The target was the enamine deaminase RidA from Alphaproteobacteria.

Target sequence: MPLSRGVAAGGFIFVSGQLGFGPDGELVEGGVSVQTQKTLLNIEAILQQAGATLDDVVKVTGWLASETDFPLFNEVYGAFFKFSPPARSMVVSKLLIPGALVELEAVAVCKT

Starting nanobody: EVQLVESGGGLVQAGGSLRLSCVASGIDLERGYLAWYRQPPGNERDWVATIYRDITLRADSVKGRFTVSRDNAKNTLYLQMNSLEPEDTATYYCWDLDRDIWGQGTLVTVSS

This is the structural model for those sequences.
């Protein structure tokens, strides 16, 4: 795919849209709750390669496959962003990967 | 070498309690992304609960009845199951989501 998972520029790290893919390259079982968990962990893994963590995230943009999933998504999201949550935009949209229920992208501040 | 070994399954009457254990070796459970899943006979695996750092999450079907916890000194993950119902009958697995490693499972049978 013609994209980078993360790009550092201008004091920020831009993380490409992540999905709930496990290490086998398949979407994790467990619906939007587990897909959100894994999506956030995948973002964290990319940030860690650049020396950052989820605590450094200042903006999240997200897409849900269904509006009825928002409460479950939001419960999981809130557990990962308990304190000083980032700015956030969320919309409903069809996702490109079959079976995907959530996609998130993030912008974080570089620590170096 | 990473291994996960579940124990504590058995036969229990409806309304009863049972505590499952998952002993980990070869990984640091304190930083691990660990989950309990269950597979009812003849059905797909369902997510039950997740623990990651200080975050715990549970499926709606078990909220108020099941609690996930961890003992870092024993490198052991626990699932406390209260108010058991026949629908909770399943083989229970622990799973390291980051490494895609499953235990062998422990069978829980809840009789009416």
């Amino acid at each position: 795919m013609p994209l980078s998972r993360g790009v550092a520029a201008g004091g920020f790290i831009f993380v490409s849209g992540q999905l709930g893919f496990g290490p086998d390259g398949e979407l994790v079982e467990g619906g939007v709750s587990v897909q959100t968990q894994k999506t956030l962990l995948n973002i964290e893994a990319i940030l860690q390669q650049a020396g950052a963590t989820l605590d450094d995230v200042v903006k999240v943009t997200g897409w849900l496959a269904s509006e009825t999933d928002f409460p479950l998504f939001n419960e999981v999201y809130g557990a990962f962003f308990k304190f000083s949550p980032p700015a956030r935009s969320m919309v409903v949209s069809k996702l490109l990967i079959p079976g995907a229920l959530v996609e998130l992208e993030a912008v974080a501040v570089c620590k170096t | 070498e990473v291994q996960l070994v579940e124990s504590g399954g058995g036969l229990v009457q409806a309304g009863g309690s049972l505590r499952l254990s998952c002993v980990a070796s070869g990984i640091d459970l304190e930083r691990g992304y660990l989950a309990w899943y269950r597979q009812p006979p003849g059905n797909e695996r369902d997510w039950v609960a997740t623990i990651y750092r200080d975050i715990t999450l549970r499926a709606d079907s078990v909220k108020g009845r099941f609690t996930v916890s961890r003992d870092n000194a024993k490198n052991t993950l626990y699932l406390q199951m209260n108010s058991l119902e026949p629908e909770d009958t399943a083989t229970y697995y622990c799973w390291d989501l980051d490494r895609d490693i499953w235990g062998q499972g422990t069978l829980v049978t809840v009789s009416s």

All structures, and the direction of every change in binding, came from computation and were not checked by experiment.

The first design made the substitution R53K in the binder's CDR2, where the arginine formed a salt bridge with target E44. The change was predicted to be harmless, and the starting nanobody remained the current lead. Lysine made the same salt bridge, which suggested that either long, positively charged side chain could serve this glutamate.

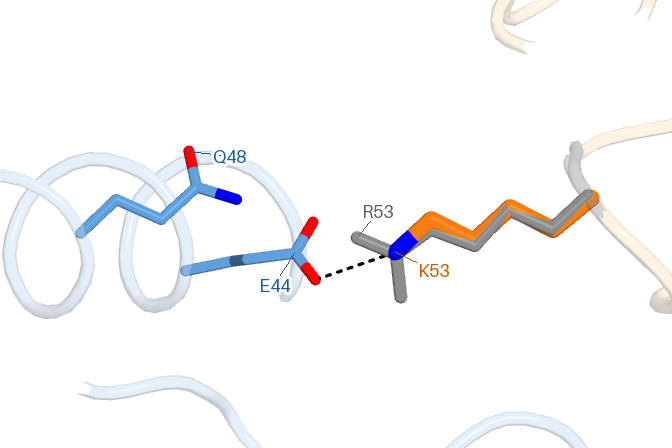
R53K is shown near target E44 and Q48, with the old side chain in gray, the new one in orange and target residues in blue. Dashes in these pictures mark polar contacts in a single prediction; a bond that most other predictions lack is treated as absent in the text.

D98K reversed the charge of a CDR3 aspartate that was paired with target K38. The design ranked about the same as the current lead and was not carried forward. The new lysine only grazed target P23, K38 and L41, while binder Y33 gained a contact with target F80. Either the original salt bridge contributed little, or small adjustments elsewhere made up for its loss.

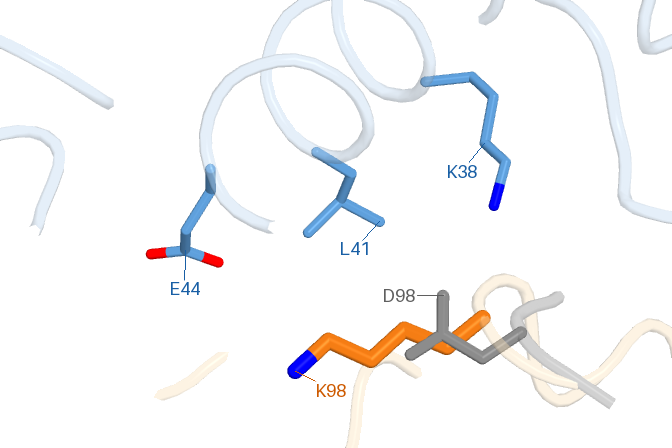
D98K is shown with target K38, L41 and E44.

Y33P in CDR1 was combined with T50I and Y52F in CDR2. Binder Y33 and T50 both hydrogen-bonded to target Q37, and Y33 also lay against L41. Binder Y52 touched target L41 and F80 and hydrogen-bonded to E44. The calculation strongly disfavored the combination, which was dropped. The nanobody could no longer be placed reliably on the target. Each substitution removed a hydroxyl, and proline may also have strained the backbone, but their effects could not be separated here.

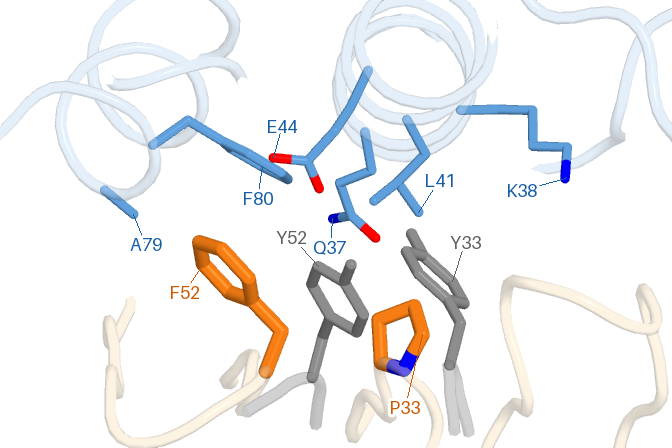
Y52F and Y33P are shown with target Q37, K38, L41, E44, A79 and F80.

Another design combined R53F and L57S in CDR2 with R99K in CDR3. In the current lead, R53 paired with target E44, L57 rested against target Q37 and V76, and R99 only brushed target P23. The design ranked far worse and was set aside. No dependable pose emerged from which to read new contacts. Losing both a charge pair and a hydrophobic contact was a plausible cause, though no single substitution could be blamed.

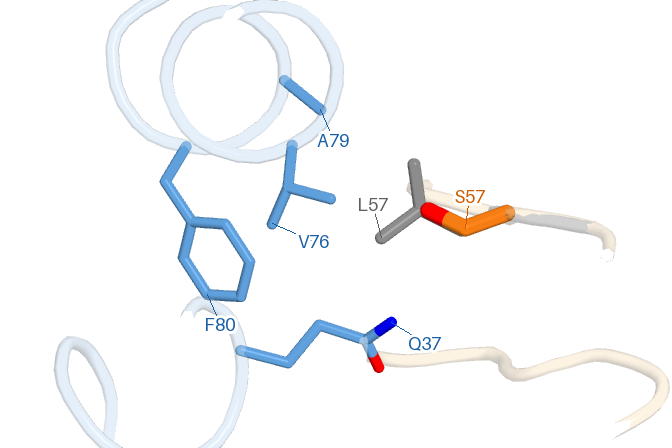
L57S is shown with target Q37, V76, A79 and F80, with the variant laid onto the earlier design's pose.

I55L exchanged the CDR2 isoleucine lying against target A79 and F80 for its isomer. This was predicted to be very harmful, so isoleucine stayed. Leucine reached the same target residues, and the contacts therefore did not explain the result. One possibility was that a side chain branched close to the backbone better suited the shape of this patch or of the loop.

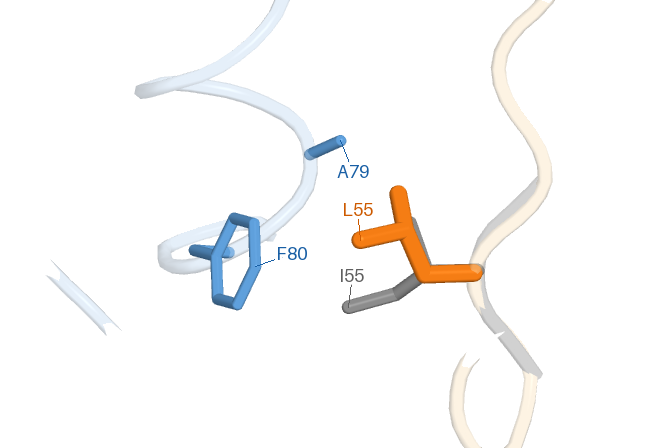
I55L is shown beside target A79 and F80.

Y33V replaced the CDR1 tyrosine that hydrogen-bonded to target Q37 and lay against both Q37 and L41. The modelled interface improved, and this design became the current lead. Valine kept the contact with target L41 but gave up those with Q37, and binder L97 lost its packing against target K38. A compact hydrophobic group beside L41 was apparently enough, and the tyrosine ring may have cost more in crowding than its hydrogen bond returned.

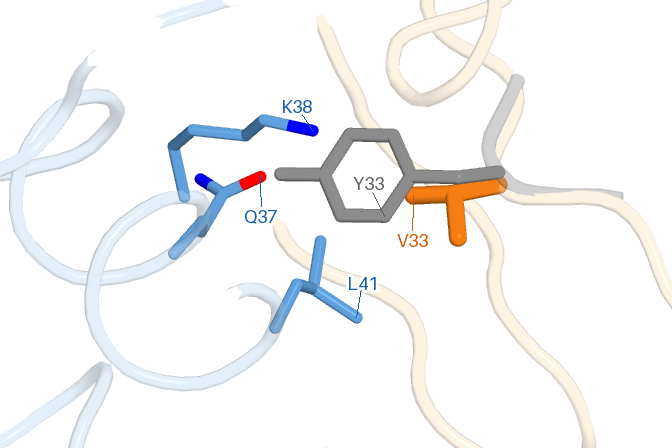
Y33V is shown with target Q37, K38 and L41.

On that background, L29V, R53K and D98E were made together. Binder L29 in CDR1 had no stable contact with the target, while R53 and D98 formed salt bridges with target E44 and K38, respectively. The set was expected to enhance affinity, and all three substitutions entered the current lead. V29 still made no lasting contact, K53 kept the bridge to E44, and E98 met K38 through a backbone hydrogen bond instead of a salt bridge. R53K alone had been neutral earlier, and these contacts did not reveal the source of the gain.

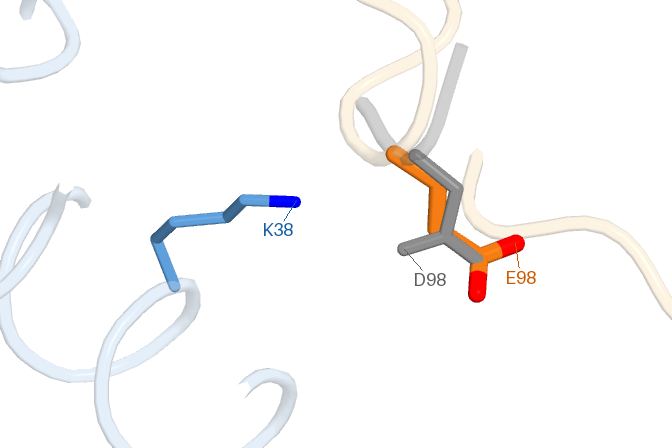
D98E is shown next to target K38.

Y52F, K53N and L57N all lay in CDR2. Y52 touched target L41, E44 and F80 and hydrogen-bonded to E44, K53 paired with the same glutamate, and L57 covered target Q37, V76 and A79. The modelled interface deteriorated sharply, and the current lead was kept.

In the shifted pose that resulted, F52 sat against target A79 and F80, while N53 hydrogen-bonded to the backbone of target A79 and touched K82. N57 only skimmed target S33, L72, E75 and V76. Binder V33 and W47 found additional contacts, but the polar links from binder R45, T50 and D54 to target E29, Q37 and K82, respectively, were lost. Removing the partners of E44 along with a hydrophobic anchor probably left too little to hold the earlier orientation.

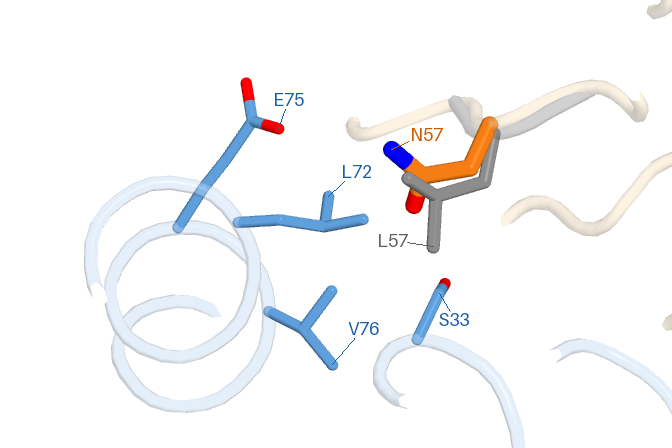
L57N is shown with target S33, L72, E75 and V76, with the old binder laid onto the new pose.

K53Y put an aromatic ring in place of the CDR2 lysine that paired with target E44. The calculation disfavored it, and lysine was retained. The tyrosine found no consistent partner on the target. Since arginine and lysine had been interchangeable, positive charge seemed to be what mattered at this position.

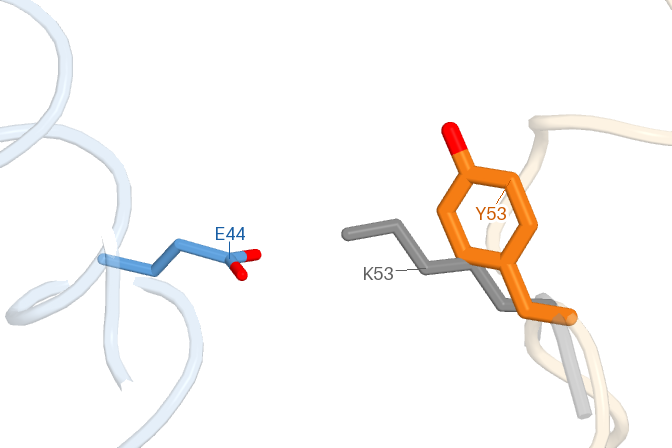
K53Y is shown with target E44.

T50N altered the CDR2 threonine that sat against target Q37 and hydrogen-bonded to it. The substitution was expected to reduce affinity greatly and was not kept. The prediction gave no trustworthy placement of the nanobody. Asparagine can also form hydrogen bonds, so polarity alone appeared insufficient, and the site probably depended on threonine's small, branched shape and the position of its hydroxyl.

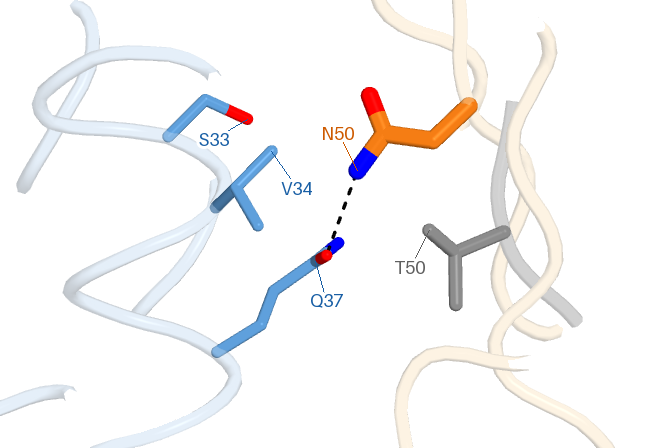
T50N is shown with target S33, V34 and Q37.

L57H placed a polar ring where the CDR2 leucine met target Q37, V76 and A79. This design ranked far worse, leaving the current lead unchanged. Histidine touched target S33, L72 and V76 and hydrogen-bonded to E75, but the nanobody had shifted. Although binder V33 and W47 gained contacts, R45 lost its salt bridge to target E29, and Y52 lost its contact with target L41 and its hydrogen bond to E44. As in the designs with serine or asparagine here, a polar residue may have been unable to seat the binder as leucine did.

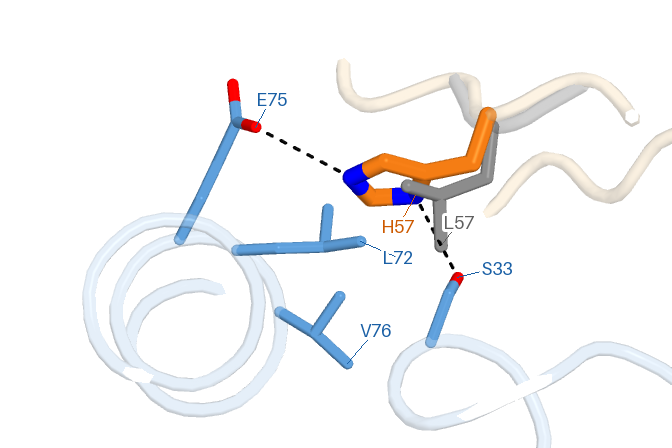
L57H is shown with target S33, L72, E75 and V76, with the old binder superimposed on the new pose.

Y52K introduced a positive charge at the CDR2 tyrosine that lay against target L41, E44 and F80 and hydrogen-bonded to E44. It was predicted to be harmful and was dropped. The lysine still reached L41 and F80 and formed a salt bridge with E44, but neighboring binder K53 lost its own bridge to that residue. The design thus seemed to trade one charge pair for another while giving up the aromatic ring.

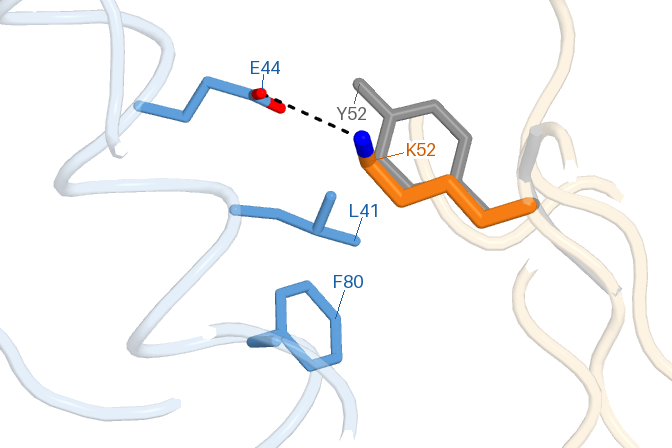
Y52K is shown with target L41, E44 and F80.

Y52F, now on its own, removed only the hydroxyl through which that tyrosine bonded to target E44. The calculation strongly disfavored the change, and tyrosine stayed. Phenylalanine retained only the contact with target F80. Along the loop, binder K53 lost its bridge to target E44, D54 its backbone hydrogen bond with target K82, and I55 its contact with F80. The hydroxyl probably held the ring in a position that organized much of CDR2.

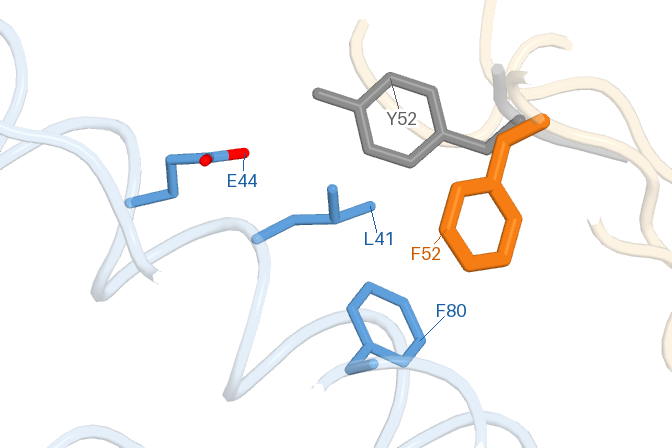
Y52F is shown with target L41, E44 and F80.

L97M changed a CDR3 leucine that, in the current lead, touched target L41 and made a backbone hydrogen bond with target K38. The substitution was predicted to be helpful, and the design became the current lead. In place of those contacts, methionine lay against K38, and binder D54 gained a salt bridge with target K82. The flexible, unbranched side chain may have fitted better along the hydrocarbon part of K38.

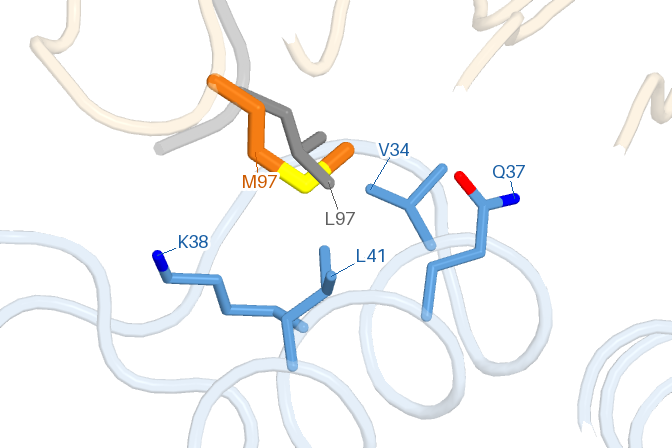
L97M is shown with target V34, Q37, K38 and L41.

D54W, I55Y and E98W brought large aromatic residues into CDR2 and CDR3. D54 had held target K82 through a salt bridge and a backbone hydrogen bond, I55 rested on target A79 and F80, and E98 made only glancing contact with target P23 and K38. The modelled interface deteriorated greatly, and none of the substitutions was kept. W54 reached target F83, Y55 stayed on A79 and F80, and W98 met target L41 and A45. Binder Y52 no longer pressed against target E44, and M97 exchanged its packing against K38 for a backbone hydrogen bond. The added bulk may have disturbed the existing fit, though the individual effects were unresolved.

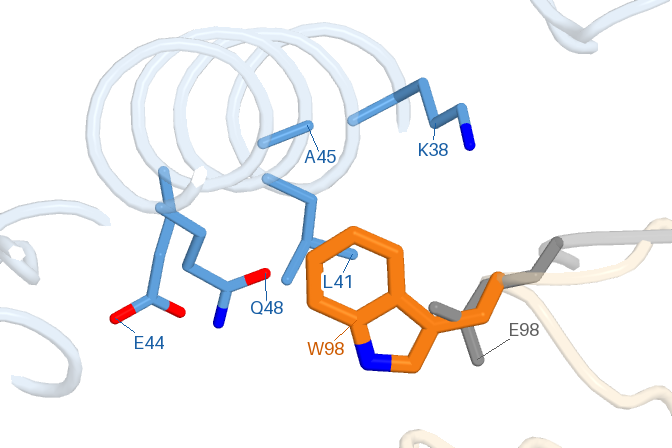
E98W is shown with target K38, L41, E44, A45 and Q48.

D54E lengthened the CDR2 aspartate that engaged target K82 by one methylene group. It was predicted to be harmless but brought no gain, so aspartate was kept. The glutamate had no persistent target contact, which suggested that the links to K82 were dispensable and that this salt bridge was unlikely to explain the benefit of L97M.

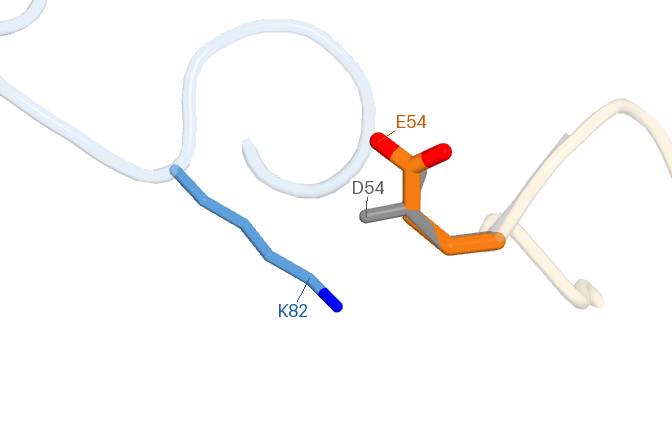
D54E is shown near target K82.

The best design overall carried L29V, Y33V, R53K, L97M and D98E. It ranked far better than the starting nanobody, and its interface was predicted with confidence.

Final sequence: EVQLVESGGGLVQAGGSLRLSCVASGIDVERGVLAWYRQPPGNERDWVATIYKDITLRADSVKGRFTVSRDNAKNTLYLQMNSLEPEDTATYYCWDMERDIWGQGTLVTVSS

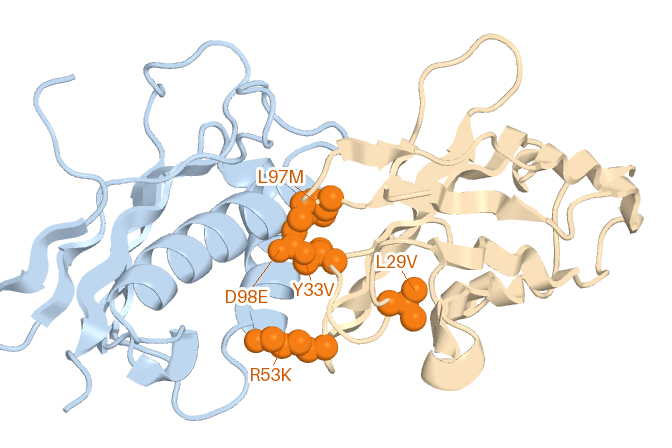
The whole final complex is shown with the target in pale blue, the binder in pale orange and the side chains that differ from the start as orange spheres.

The predictions favored a binder whose CDR2 fitted closely against the target's helical surface around Q37, L41, E44, V76, A79 and F80. That meant threonine at binder position 50 for target Q37, tyrosine with its hydroxyl at 52 for L41, E44 and F80, and lysine or arginine at 53 for E44. Isoleucine at 55 and leucine at 57 covered the hydrophobic patch formed by target V76, A79 and F80. Outside CDR2, the calculation preferred a compact valine at 33 beside target L41 and methionine at 97 against target K38, while the salt bridges from 54 and 98 appeared optional. Framework residues also contributed contacts, with Y37 and R45 at target E29, W47 at target S33 and V34, and K63 at target E75, but these were never varied.

The predictions argued against polar residues at binder position 57, loss of the charge at 53, and several bulky aromatics added at once. They also argued against seemingly mild exchanges at 50, 52 and 55, where even a small change in shape or hydrogen bonding was expected to reduce affinity sharply.